# Designing a minibinder for a thioredoxin family protein

The target is a thioredoxin family protein from Bacteroidota.

Target sequence: MADMAQGNTQELQVLVFQRNDCSVCHAIEPKLKELFSRYALLQVKWIDVEEIPEMAGRYLVFTVPAVLLLYEGKEQFRLVRNFALSELEQKINKVLQYF

Starting binder sequence: KNKVKNMVKLLYYNLEHFLKQYGFSYPEAAQAVAELKKLLKDKDLSEKELKEKVIKLLKKYIEEKDDDTEEVKKFKEILKEALEEFEDMDD

Co-folded model of the target and the binder:
């Protein structure tokens, strides 16, 4: 089924910060889900900044939507507010070429 | 509907974590965070009153000074970003 051995410490994590009353967030959410579904290595976490403002603060995220890619807890890149899905895909692929 | 209050909470946590990460001595930053926390605790403020007070607070602390360090400049950038968001809010 799933390889659970060392996945927690060596997997790529995506944090998606959003807000319920954010029209851009709602428009991009299904497209993000489709994009992320193409990557078996991504562990995606969806964070509502109004429900969990402490988490948003921890990553210094104020403006949404925001997508952060982390490797072993270290931020590789972030895209905030106005970004193309092709730009996001390109940045993910660039990181993945080292695996 | 607590849109302003939720945004102020988000700002508060951003600034609190920023100060923790950048263990620097900038008394005005600590004062700004304390004032923001006080506004969040004031249950008598309407959403409109809270928004107005937060905007005034942000404007008070964003003035650039010649001797600002890079950490202080980053702190003020967070405040400027927040000010834009609060000023763009619809009723």
């Amino acid at each position: 089924m799933a390889d659970m051995a060392q996945g927690n410490t060596q997997e790529l994590q995506v944090l998606v910060f959003q807000r319920n009353d954010c029209s851009v967030c709602h428009a991009i959410e299904p497209k993000l889900k489709e994009l992320f579904s193409r990557y078996a290595l991504l562990q995606v976490k969806w964070i509502d900044v109004e429900e969990i403002p402490e988490m948003a603060g921890r990553y210094l995220v104020f403006t949404v939507p925001a997508v952060l890619l982390l490797y072993e807890g270290k931020e590789q890149f972030r895209l905030v507010r106005n970004f193309a899905l092709s730009e996001l895909e390109q940045k993910i692929n660039k990181v993945l070429q080292y695996f | 509907k607590n849109k302003v209050k939720n945004m102020v909470k988000l700002l508060y946590y951003n600034l609190e974590h920023f100060l923790k990460q950048y263990g620097f001595s900038y008394p005005e930053a600590a004062q700004a965070v304390a004032e923001l926390k006080k506004l969040l605790k004031d249950k008598d403020l309407s959403e409109k009153e809270l928004k107005e007070k937060v905007i005034k607070l942000l404007k008070k602390y964003i003035e650039e000074k010649d001797d600002d360090t890079e950490e202080v400049k980053k702190f003020k950038e967070i405040l400027k970003e927040a000010l834009e968001e609060f000023e763009d809010m619809d009723d």

All structures and binding outcomes here are computed predictions, not measurements.

## L11M and E85D

Problem: Binder residues L11, in helix 1, and E85, in helix 4, both rest against target F62. Do L11M and E85D affect binding?

Solution: They seem to: predicted binding weakens sharply, so the starting binder remains the parent sequence. The mutant has no reliable pose, perhaps because the fit around target F62 is disturbed.

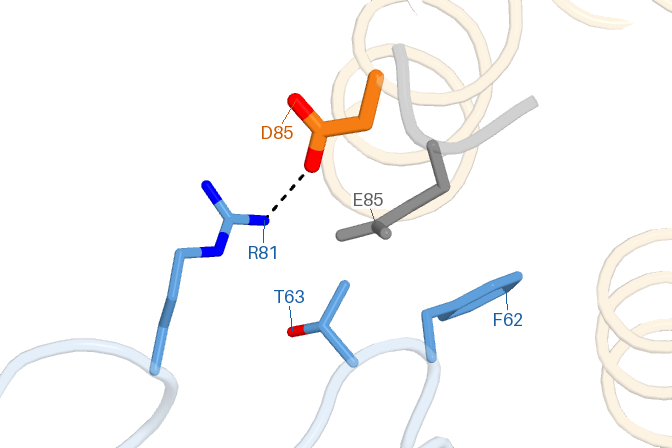
E85D near target F62, T63 and R81, with the old side chain gray, the new one orange and target residues blue. These views use one predicted model apiece and draw its polar contacts as dashes; the text goes by what most predictions agree on, which may be fewer bonds.

## K20E, Q21K and E81M

Problem: In helix 1, K20 has no stable contact and Q21 grazes target R58 and L60. E81, in helix 4, lies against target F62 and T63, hydrogen bonding to the latter. Is binding lost with K20E, Q21K and E81M?

Solution: Yes, predicted binding declines, and the parent sequence stays. Neither E20 nor K21 holds a contact, and M81 only brushes its neighbors. Position 81 may prefer an acidic side chain, though no replacement is isolated.

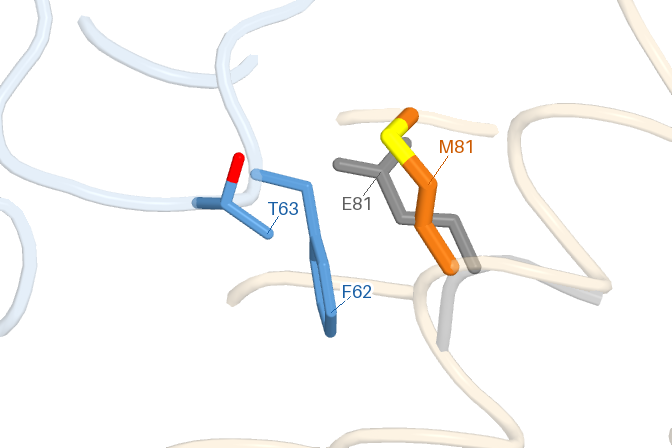
E81M beside target F62 and T63.

## K1S and K65A

Problem: The binder's K1 and K65 sit in loops without lasting target contacts. Are K1S and K65A positive, negative or null for affinity?

Solution: Positive, by prediction, and this mutant becomes the parent sequence. Neither new residue engages the target steadily. E81 gains a hydrogen bond to the backbone of target T63 while N14 leaves target F62, but these shifts do not clearly explain the gain.

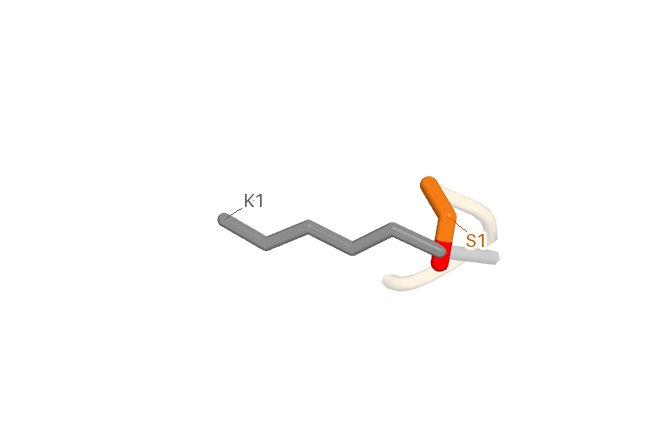
K1S, with no target residue near enough to draw.

## M7Y and E85L

Problem: M7, in helix 1, and E85 both touch target F62, and E85 now forms a salt bridge with target R81. How do M7Y and E85L change binding?

Solution: They erode modelled binding severely and are dropped. Y7 trades target F62 for packing and a hydrogen bond with target R19, while L85 keeps its packing but cannot form the salt bridge. Either loss could be responsible.

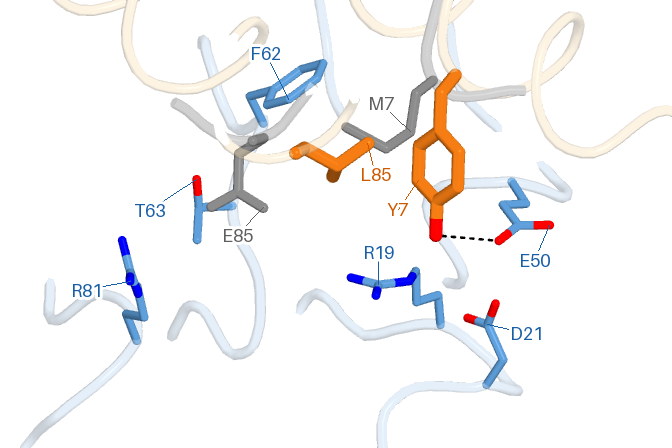
M7Y and E85L among target R19, F62, T63 and R81.

## F18S, E81Q and F86W

Problem: F18 in helix 1 skims target L60, and F86 in helix 4 skims target F62. E81 touches target F62 and hydrogen bonds to target T63. Do F18S, E81Q and F86W bring an improvement or a regression?

Solution: A large predicted regression, so the parent sequence stands. With no dependable pose, contacts cannot reveal the cause.

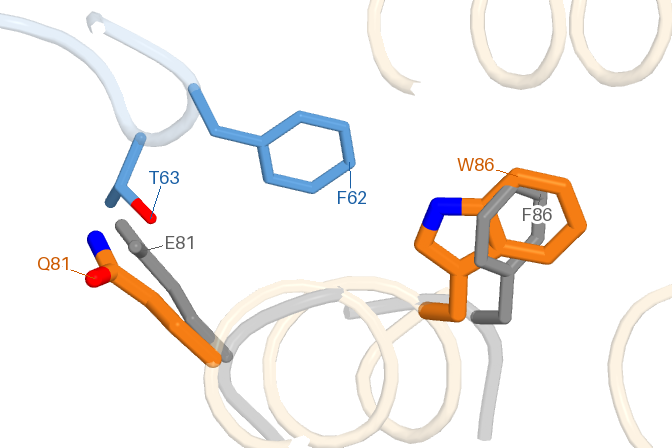
E81Q and F86W, laid onto the parent's pose, near target F62 and T63.

## N14A, H17T and K59E

Problem: In helix 1, N14 touches target L60 and hydrogen bonds to the backbone of target V61, while H17 covers target G57 and R58. K59, in helix 3, has no regular partner on the target. How does the N14A, H17T, K59E mutant compare with the parent sequence?

Solution: It falls far short in predicted affinity and is set aside. No convincing pose emerges. Threonine, short and less suited to helices, may be a poor substitute for the ring at 17.

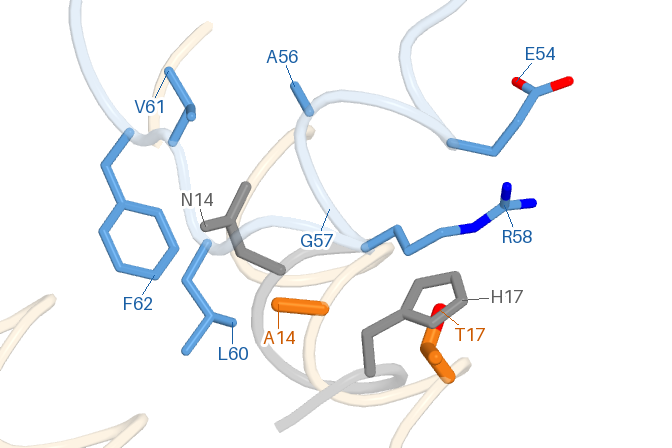
N14A and H17T near target G57, R58, L60 and V61.

## N14A, H17F and E81M

Problem: N14 and E81 hydrogen bond to target V61 and T63, respectively, and H17 lies over target G57 and R58. Do N14A, H17F and E81M affect binding?

Solution: Apparently so: computed binding weakens greatly, and none is kept. F17 retains histidine's partners, but A14 meets target F62 and M81 moves to target L60. Helix 1 loses contacts with target E50, P53 and E54, suggesting that the binder slips.

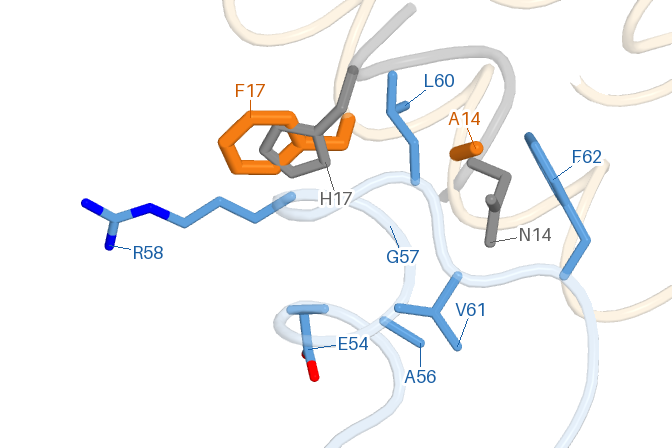
N14A and H17F near target G57, R58, L60 and F62.

## K3E and N6Q

Problem: Early in helix 1, K3 just reaches target D21 and N6 leans on target E50. Is binding lost with K3E and N6Q?

Solution: Yes, predicted binding declines steeply, leaving the parent sequence in place. E3 forms a salt bridge with target R81 and Q6 meets target R19, but I0-independent evidence is lacking for either replacement alone. Binder L10 and Y13 lose target P53 and E54, respectively, so the new pairings may pull the helix out of position.

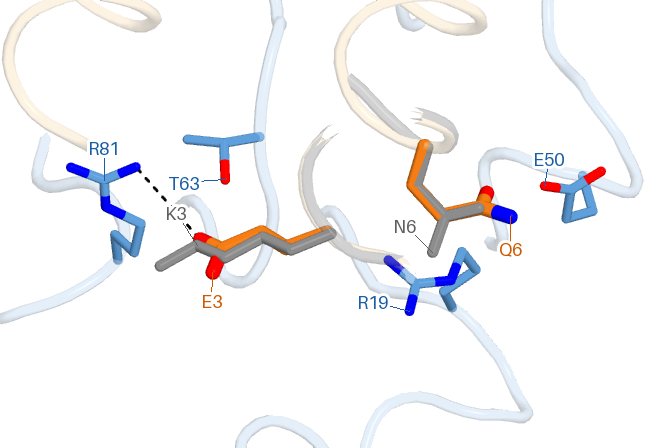
N6Q and K3E near target R19, E50, T63 and R81, with the old binder laid onto the new pose.

## L11I and E85R

Problem: L11 and E85 contact target F62, and E85 pairs with target R81. Are L11I and E85R positive, negative or null for affinity?

Solution: Strongly negative, the prediction says, and both are discarded. The mutant cannot be placed with confidence. Repulsion between R85 and target R81 is plausible, though isoleucine's branching may also fit poorly.

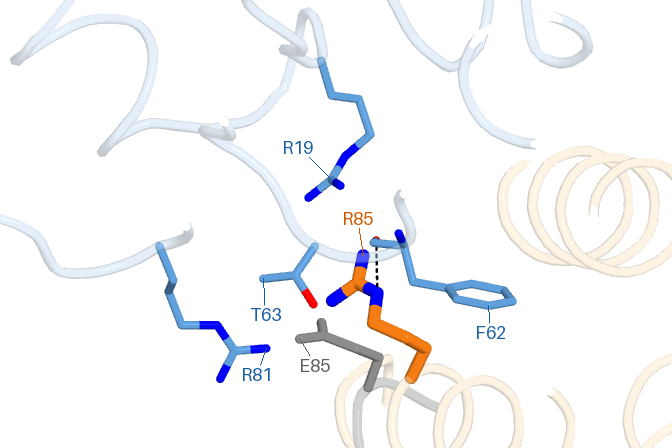
E85R near target R19, F62, T63 and R81.

## F18L and E81D

Problem: F18 lightly touches target L60, while E81 meets target F62 and hydrogen bonds to target T63. How do F18L and E81D change binding?

Solution: They leave predicted binding about as it is, and the parent sequence stays. L18 settles against target L60. D81 keeps a hydrogen bond to target T63 and gains a salt bridge with target R81 as E85 loses its own, so gains and losses may cancel.

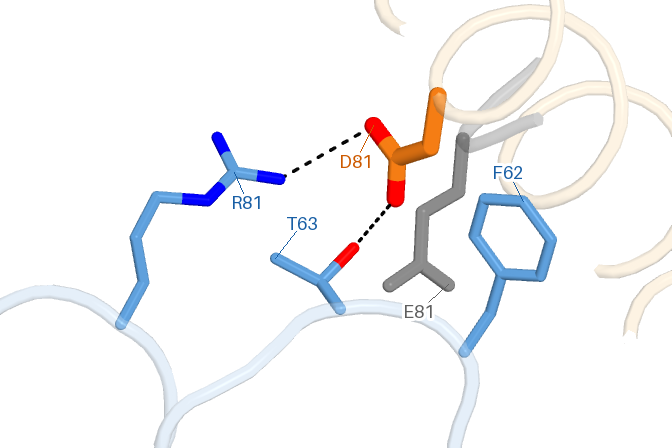
E81D beside target F62, T63 and R81.

## K3R, L10I and N14A

Problem: In helix 1, K3 grazes target D21, L10 nestles among target V49, P53 and F62, and N14 engages target L60 and V61. Do K3R, L10I and N14A bring an improvement or a regression?

Solution: A predicted improvement, and this mutant becomes the parent sequence. I10 adds target A56 to its partners, A14 sits against target G57, and R3 lies near the like-charged target R19. Binder N6 gains a hydrogen bond to the backbone of target V49, while K9 and I78 reach target P53 and L60, respectively.

A small alanine facing glycine may let the helix fit more closely, offsetting E81's lost hydrogen bonds to target T63. Yet N14A also appears in two much poorer mutants, so the credit belongs to the combination.

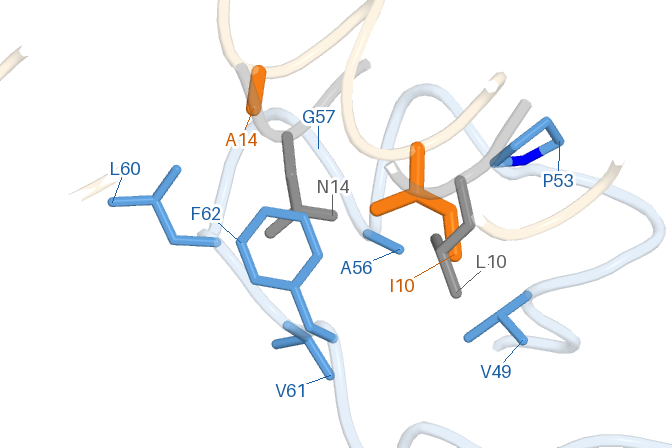
L10I and N14A against target V49, P53, A56, G57 and F62.

## V8A and H17Y

Problem: V8, in helix 1, has no persistent target contact, and H17 rests on target R58. How does the V8A, H17Y mutant compare with the parent sequence?

Solution: It matches it closely in predicted affinity and is not adopted. A8 gains no contact, and Y17 stays on target R58, suggesting that either ring serves.

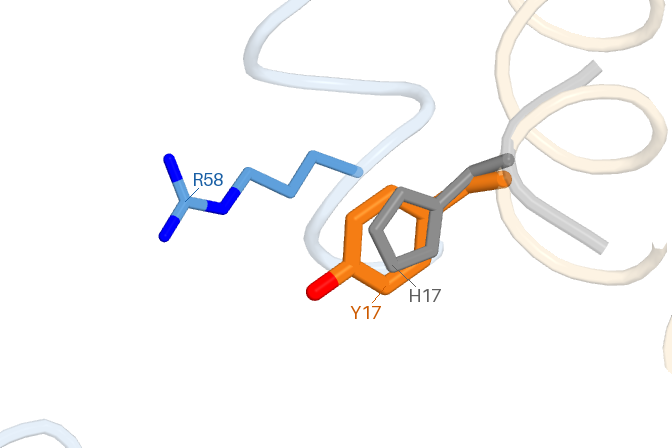
H17Y beside target R58.

## H17Y, E47K and K74E

Problem: H17 contacts target R58, E47 in helix 3 has no stable target partner, and K74 in helix 4 brushes target L60. Do H17Y, E47K and K74E affect binding?

Solution: They don't appear to in the prediction, and the parent sequence stands. Y17 keeps target R58, and the reversed charges probably matter little because neither holds a target contact.

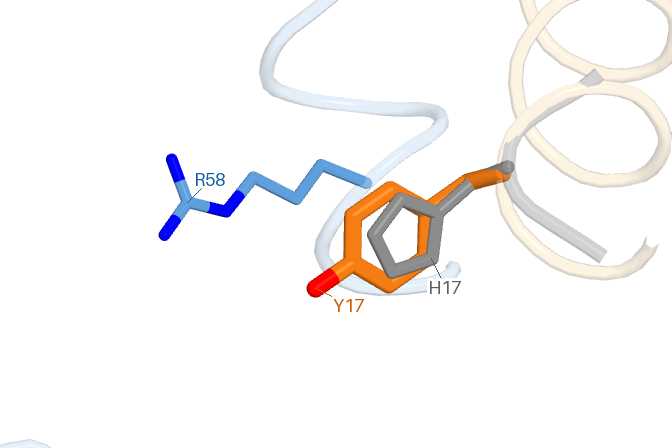
H17Y next to target R58.

## I78V, E85D and D88E

Problem: In helix 4, I78 touches target L60 and D88 grazes target R81. E85 meets target F62, hydrogen bonds to target T63 and pairs with target R81. Is binding lost with I78V, E85D and D88E?

Solution: Yes, modelled binding declines, and the mutant is dropped. V78 keeps its contact, and D85 loses only the salt bridge, which passes to E88. That bridge may be worth more from position 85, though the smaller valine could also contribute.

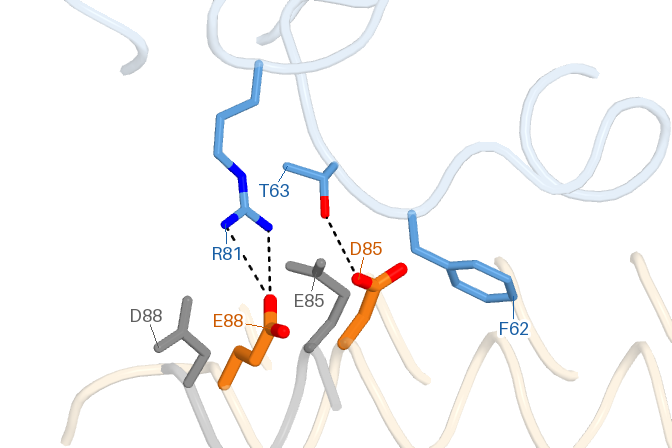
E85D and D88E near target F62, T63 and R81.

## M7A, A14F and E85Y

Problem: M7 touches target F62, A14 faces target G57, and E85 engages target F62, T63 and R81. Are M7A, A14F and E85Y positive, negative or null for affinity?

Solution: Strongly negative, as computed, so none carries forward. A7 and Y85 still touch target F62, but the polar bonds at 85 vanish. F14 spreads over target G57, R58 and L60, while I10 loses target V49 and P53 and I78 loses target L60. The bulky ring may wedge the surfaces apart.

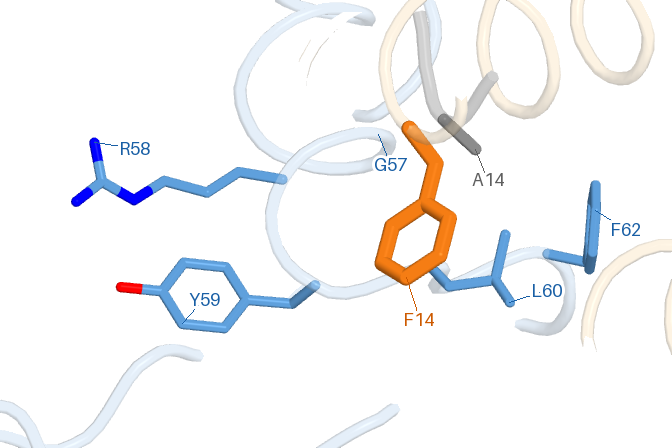
A14F among target G57, R58, Y59, L60 and F62.

## N6T and E16K

Problem: N6 hydrogen bonds to the backbone of target V49 and touches target E50. E16, also in helix 1, holds no target contact. How do N6T and E16K change binding?

Solution: They leave predicted binding essentially unchanged and are not retained. K16 finds no steady partner, and T6 lies against target V49 and E50, perhaps making up for the missing hydrogen bond.

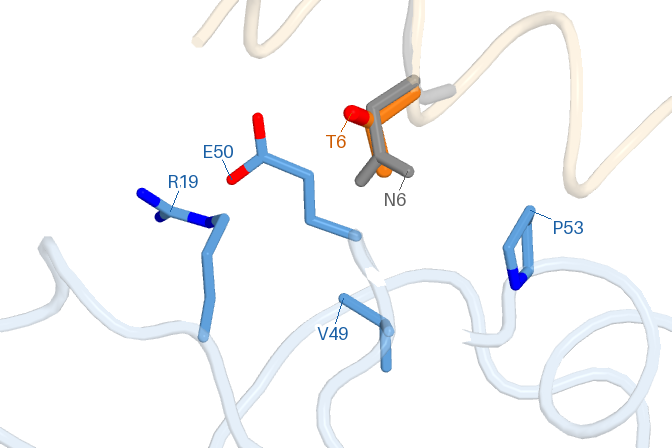
N6T near target R19, V49, E50 and P53.

## The resulting binder

The best design carries K1S, K3R, L10I, N14A and K65A, and is predicted to bind far better than the starting binder.

Final sequence: SNRVKNMVKILYYALEHFLKQYGFSYPEAAQAVAELKKLLKDKDLSEKELKEKVIKLLKKYIEEADDDTEEVKKFKEILKEALEEFEDMDD

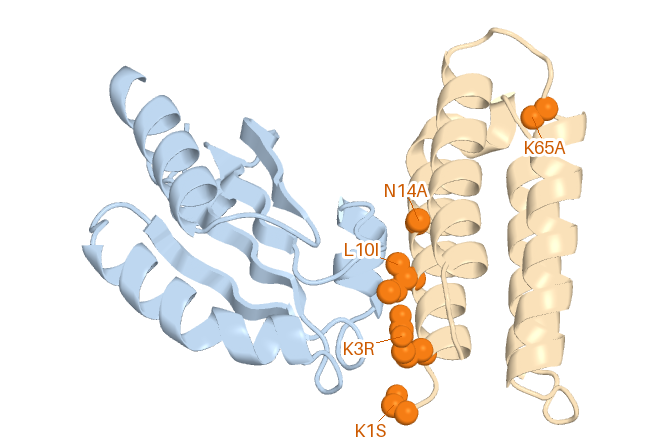
The final complex, with the target pale blue, the binder pale orange and side chains that differ from the start as orange spheres.

## What does this target want?

The predictions favor two helices gathered around target F62, which meets binder M7, I10, L11, E81, A82 and E85. Nearby, Y13 covers target P53 and E54, and I78 covers target L60. Because every mutant combines replacements, preferences at single positions remain inferences.

In helix 1, the favored pattern is nonpolar side chains at 7 and 11, isoleucine at 10 together with alanine at 14 opposite target G57, and histidine or tyrosine at 17 against target R58. In helix 4, it is either acidic residue at 81 and glutamate at 85, long enough to reach both target T63 and R81. Every mutant that replaces E85 fares worse.

The predictions argue against removing those acids, adding bulk at 14, or gaining polar contacts near the start of helix 1 at the cost of existing packing.